# Fitting an antibody to a charged, helical site on a LysR regulator

Arginines and glutamates sit close to valines, a leucine and a tyrosine on this mostly helical surface of an Escherichia coli LysR family transcriptional regulator. A binder has to cover the greasy patches without stranding the charges beside them.

The target: MMKIEPSILPSLAWFALIVRAGSFSIAASEMGITRAALSQNLKSLEERLNTKLIYRTTRNMSLTEEGQRLYEVLVSALGQIDDAL

The starting antibody Fv: VH: EVQLQESGPSLVKPSQTLSLTCSVTGDSVSYGFWSWIRKFPGNKLEYMGYIFNPEDLFYHPSLKSRISITRDTSKNQYYLQLNSVTTEDTATYYCASDLKGVWGAGTTVTVSS VL: DIVLTQSPATLSVTPGDSVSLSCRASQSIKSFLHWYQQKSHESPRLLIKYASTLASGIPSRFSGSGSGTDFTLSINSVETEDFGMYFCQQSYDRNKTFGGGTKLEIK

Predicted complex (target, then binder):
Amino acid sequence: MMKIEPSILPSLAWFALIVRAGSFSIAASEMGITRAALSQNLKSLEERLNTKLIYRTTRNMSLTEEGQRLYEVLVSALGQIDDAL
Amino acid sequence: EVQLQESGPSLVKPSQTLSLTCSVTGDSVSYGFWSWIRKFPGNKLEYMGYIFNPEDLFYHPSLKSRISITRDTSKNQYYLQLNSVTTEDTATYYCASDLKGVWGAGTTVTVSS
Amino acid sequence: DIVLTQSPATLSVTPGDSVSLSCRASQSIKSFLHWYQQKSHESPRLLIKYASTLASGIPSRFSGSGSGTDFTLSINSVETEDFGMYFCQQSYDRNKTFGGGTKLEIK
């Protein structure tokens, strides 16, 4: 039985896109939304998970331990989905 | 298909800096987790660290004061620099794509006078 | 550091035998455990990711199970190309660690 609420899945996909892009500005542009909206969506995901996934600096973003762990498993899971389609 | 290949010296003198190159084909070093791992005589493996896109780094705590991992996206390469080596740094060094679980063939480096 | 303890250190078998290799973690790593095979003079090869997911291109005679602290790699009907070293690796934290390995050798 899946423990994750289905409603969180879009936010997980957005998180993966932010990390792949390496920049909130680039990810927001690719998704066609504002940087502020994307940042708020990430903040909401972090609140729902009760965990910090990304630290932002003036130059870059970096992953927390939890963020890296989540991102690595997401890449693997999304790859399996891609293989099935 | 991702392929990684290590290159660099096979012999380094104590107190010198060990410098290795990982050449990557079939994927871009611009994103993802690109790591260095070493295998000591006796088959013990140690994860040395990674460079992440965008340039976030992790280094093994015992190496943090003397290790550097960098990349050159135009050459699709990334690098290991280990300062002040001793005979205890003698090992086979591997580069790896953590996301793909793919490793290079490894290069043996001996630290000896 | 999260310590991974593999047992046995050496496992001598005849082709056709089925075997199980153990990896035990010093603390819960949930399912963040991966299995690699390394044959002489070759790069390590990913077999199983996240405890039980077969990596691409790996024969189905390999399987993994476990979660938390106790993990098993199973090889159903060992083939001659399966002899070599097997090690586990955790990715629960950034300071990734490896087990000491199990050598699978011909009896």

Every structure here is predicted, and each verdict on binding comes from assessing those models, not from experiment. Numbering is sequential along each chain. Antibody residues are marked heavy or light, and unmarked residues are the target's. Each candidate is built from, and compared with, the best so far, called the working design.

## 1. What does heavy Y31R + light D93S do?

The candidate ranks higher and becomes the working design. In CDR-L3, light S93 hydrogen-bonds to E65, which the aspartate only grazed, so removing an acid near an acid plausibly helps. In CDR-H1, heavy R31 still leans against R20 but trades the tyrosine's hydrogen bond for a like-charge encounter, which offers no obvious benefit.

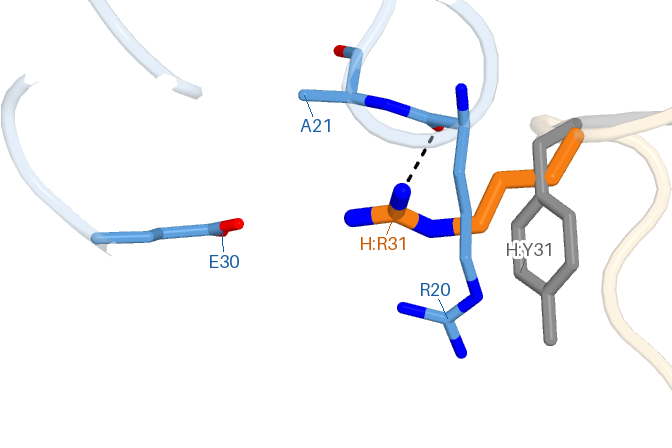
Heavy Y31R near R20, A21 and E30, with the old side chain gray, the new one orange and target residues blue. Here and below, any dashes link polar atoms that lie close in one sampled model; the discussion ignores those that don't recur across predictions.

## 2. How does heavy D56I + heavy L99R + light Y50H + light Y92M fare?

It ranks far lower, with no reliable placement on the target. Previously, heavy D56 bonded to the L63 backbone, heavy L99 rested against E72, and the light tyrosines covered V73, S76 and R69. Disturbing so many contacts together may be too much.

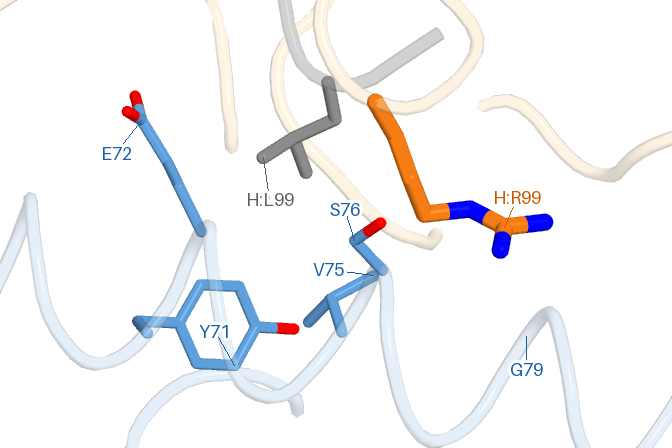
Heavy L99R beside Y71, E72, V75 and S76.

## 3. What about heavy R31K + light Y50Q + light Y92F + light S93V?

This one underperforms in silico. Heavy K31 and light F92 stay against R20 and R69, but light V93 cannot hydrogen-bond to E65. In CDR-L2, light Q50 bonds to E72 while giving up the ring's cover of V73 and S76. E72 gains other hydrogen bonds too, apparently not enough to offset losses that include its salt bridge with light K96.

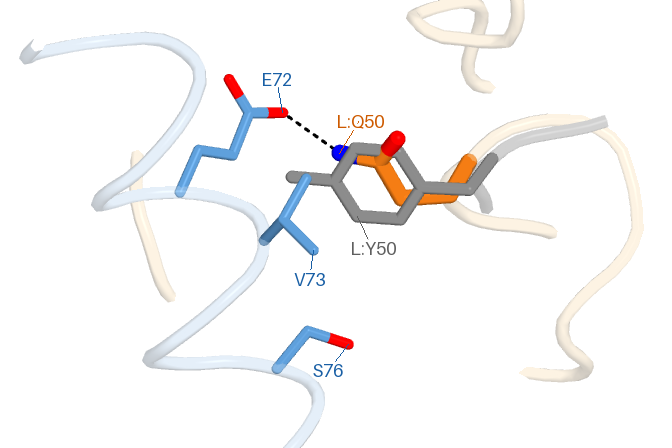
Light Y50Q with E72, V73 and S76.

## 4. Where does heavy N53G + light K96R land?

It is predicted to bind more weakly. Light R96 keeps the salt bridge to E72, and heavy G53 gives up only a glancing touch on G22. The cost may be indirect, since heavy F33 leaves L63 and light S93 loses its bond to E65.

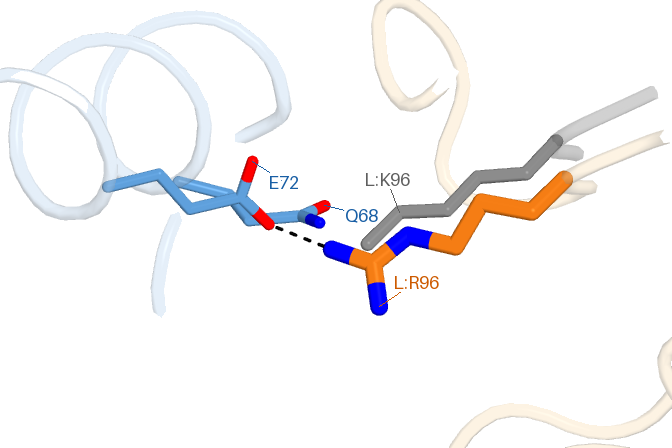
Light K96R near Q68 and E72.

## 5. Does heavy S30T + light A55E change anything?

The pair outperforms the working design in silico, and both edits carry forward. Neither position holds a lasting contact with the target, before or after, so contacts do not explain the gain.

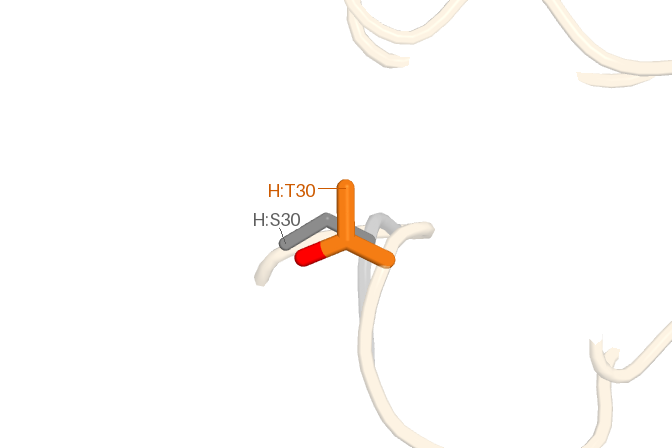
Heavy S30T, with no target residue near enough to draw.

## 6. What comes of heavy E55Y + light Y50R + light S91K + light Y92Q?

The candidate ranks much lower, and its binding mode is uncertain. Heavy E55 had touched N60, and the light tyrosines had covered V73, S76 and R69. Besides removing both rings, the edits put a lysine at light 91, where a small serine brushed R69 and E72, so crowding is possible.

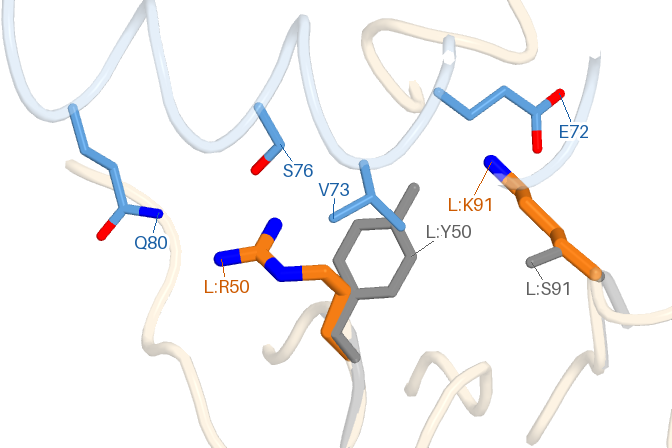
Light Y50R + light S91K laid onto the earlier design's pose, near E72, V73, S76 and Q80.

## 7. How does heavy L57R + heavy D98E + heavy K100L + heavy G101S compare?

It is predicted to bind more tightly and becomes the working design. In CDR-H3, heavy E98 forms a salt bridge with R20 and both hydrogen-bonds to and lies against Y71. The aspartate had no lasting contact, so glutamate's extra methylene plausibly supplies the reach. The other edited positions stay off the target, though their contribution cannot be excluded.

Nearby charges also find partners. Heavy D27 pairs with R20, while heavy R31 pairs with E30 and sheds its like-charge encounter with R20.

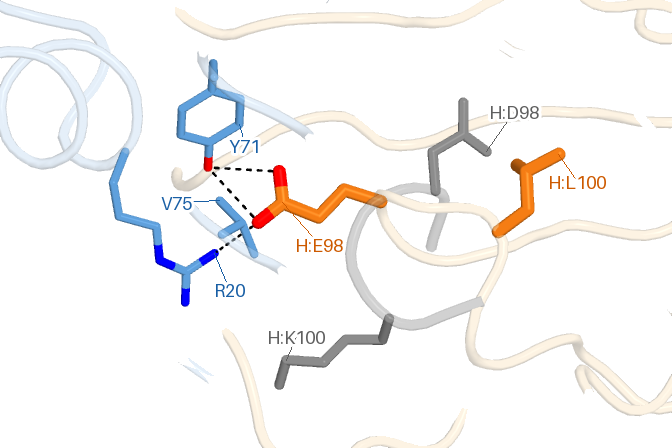
Heavy D98E + heavy K100L near R20, Y71 and V75, with the old binder laid onto the new pose.

## 8. What happens with heavy R31V + heavy G32Q + heavy F52L + heavy N53L?

The result ranks far lower. Heavy V31 bonds to R20 through its backbone but cannot pair with E30, and heavy Q32 loses glycine's backbone bond to R20. In CDR-H2, heavy F52 had covered V19, G22 and M61, whereas leucine only skims V19 and L63, suggesting this patch suits a broad ring. Heavy 53 remains marginal.

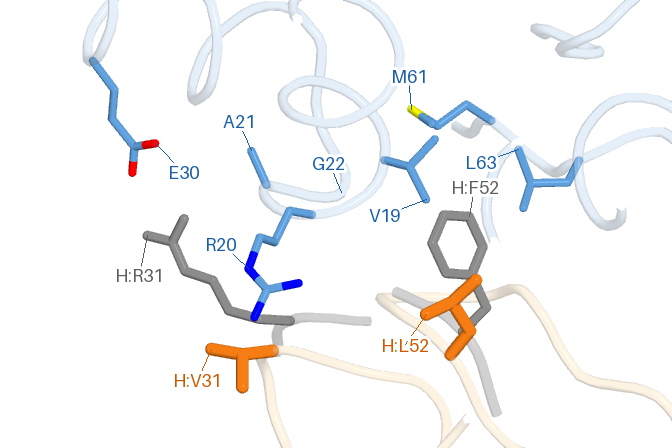
Heavy F52L + heavy R31V among V19, R20, G22, E30, M61 and L63.

## 9. And heavy R31Y + heavy L99Y + light S91K + light Y92S?

This candidate underperforms badly in silico, yielding no trustworthy complex. The edits remove the charge that paired with E30 and the ring against R69. They also enlarge light 91, near E72, and heavy 99, where leucine fitted against E72, V75 and S76. Any of these could be responsible.

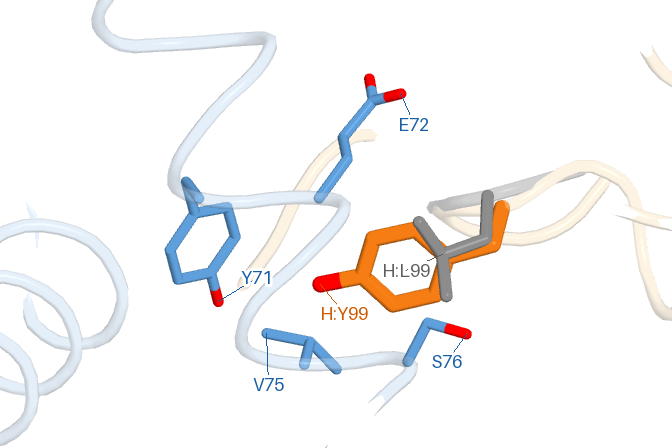
Heavy L99Y facing Y71, E72, V75 and S76.

## 10. What follows from heavy R31S + light Y92L + light S93G + light K96R?

Predicted binding is much weaker. Short heavy S31 loses E30 and hardly reaches R20. Light L92 and light R96 preserve their contacts, and light 93 only brushes E65 either way. Unedited light R94, however, loses its hold on T64 and E65, hinting that CDR-L3 has shifted.

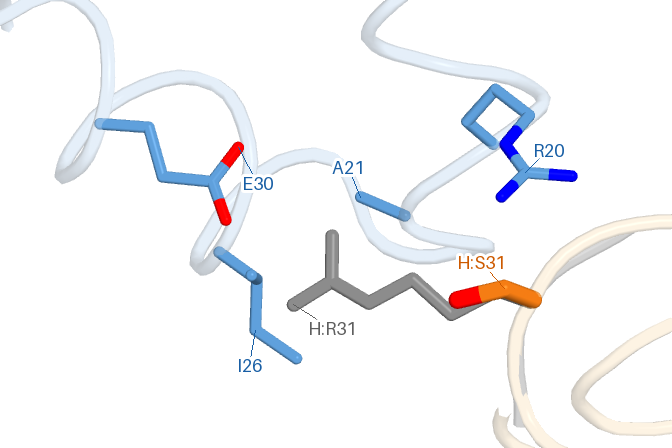
Heavy R31S with R20, A21, I26 and E30.

## 11. How does heavy D27P + light Y92F do?

It ranks about the same, so the working design stays. Light F92 keeps both the packing and the backbone bond to R69, suggesting the hydroxyl is dispensable. Salt bridges from heavy D27 to R20 and from light R94 to E65 disappear at no evident net cost.

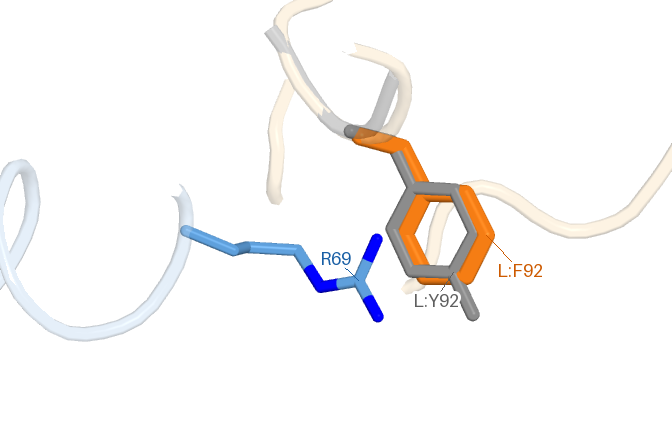
Light Y92F beside R69.

## 12. What is the effect of heavy R31K + heavy L99H + light Y50D + light T53I?

The candidate ranks far lower. Heavy K31 still pairs with E30, heavy H99 lies against Y71, E72 and V75, and light I53 gains contact with Q80. But light D50, though bonded to S76, abandons V73 and brings an acid close to E72. That repulsion is a plausible culprit, along with the lost salt bridges from light K96 to E72 and heavy E98 to R20.

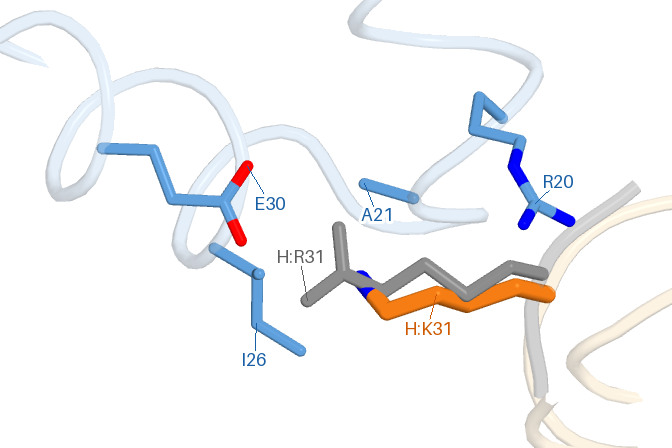
Heavy R31K near R20, A21, I26 and E30.

## 13. Where does heavy Y50R + heavy F52D + heavy N53D + light K49N rank?

It ranks much lower, with no dependable docking. Heavy Y50 had bonded to and covered Q68, and light K49, in the framework, had bonded to S76. The new aspartates put charge where heavy F52 and heavy N53 met the V19 and G22 patch, probably a poor match for that nonpolar surface.

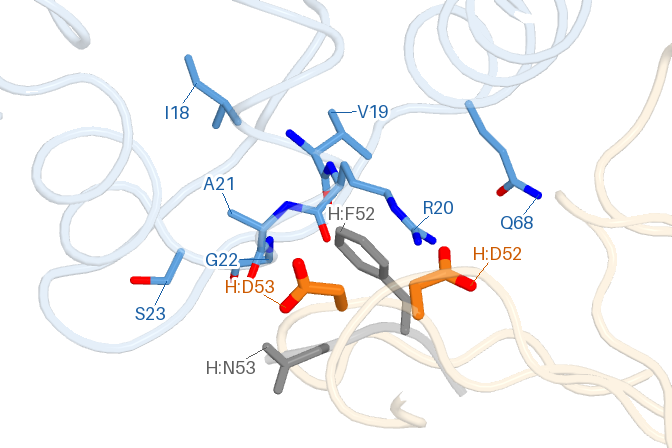
Heavy F52D + heavy N53D laid onto the earlier design's pose, near V19, R20, G22 and Q68.

## 14. What does heavy R31A + light Y92P bring?

The pair is predicted to bind far more weakly. Heavy A31 touches R20 but loses E30. Proline lacks a backbone NH and restricts loop shape, which may explain why light P92 loses the bond to R69 and light R94 loses its links to T64 and the E65 carboxylate.

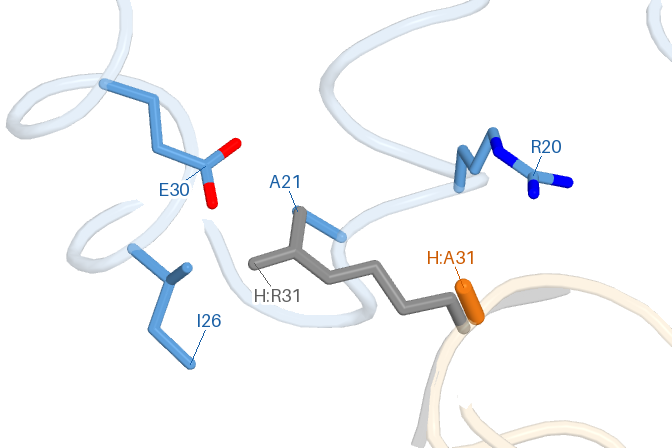
Heavy R31A beside R20, A21, I26 and E30.

## 15. How does light S91D + light Y92V turn out?

It underperforms in silico. Light D91 sets a negative charge near E72, which serine merely grazed. Light V92 keeps the backbone bond to R69 but no longer packs against it. Either change could account for the drop.

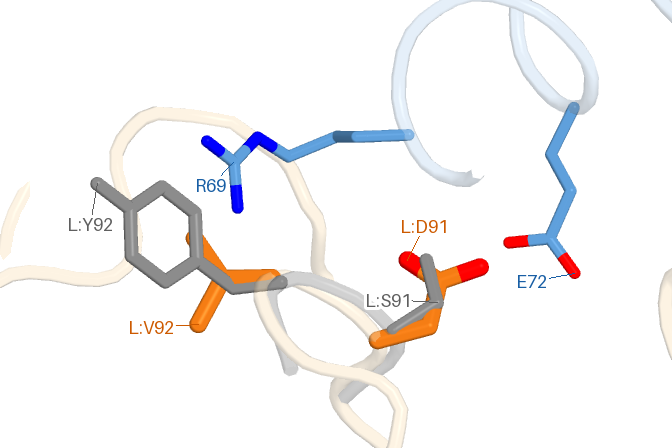
Light Y92V + light S91D with R69 and E72.

## What this target wants

Candidate 7 is the best overall and ranks far above the start, with a confidently predicted interface. It carries heavy S30T + Y31R + L57R + D98E + K100L + G101S and light A55E + D93S.

Its sequence: VH: EVQLQESGPSLVKPSQTLSLTCSVTGDSVTRGFWSWIRKFPGNKLEYMGYIFNPEDRFYHPSLKSRISITRDTSKNQYYLQLNSVTTEDTATYYCASELLSVWGAGTTVTVSS VL: DIVLTQSPATLSVTPGDSVSLSCRASQSIKSFLHWYQQKSHESPRLLIKYASTLESGIPSRFSGSGSGTDFTLSINSVETEDFGMYFCQQSYSRNKTFGGGTKLEIK

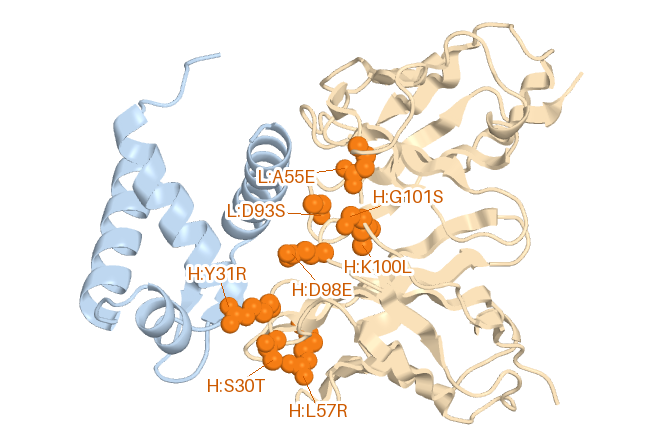
The final complex, with the target pale blue, the binder pale orange and side chains that differ from the start as orange spheres.

Because edits always came in groups, lessons about single positions are inferences. The predictions favor long, complementary charges: glutamate at heavy 98 for R20, arginine at heavy 31 for E30, and lysine at light 96 for E72. Light R94 holds the stretch from L63 to E65, with serine beside it at light 93.

They also favor aromatic cover: heavy F33 and heavy Y50 around Q68, heavy F52 over V19 and M61, light Y50 over V73 and S76, and tyrosine or phenylalanine at light 92 against R69. Leucine suits heavy 99, against V75, and small residues suit heavy 32 and light 91.

The models argue against acids near E72, charge on the V19 patch, short side chains at heavy 31, proline at light 92, and trading the interface's rings for smaller or charged residues.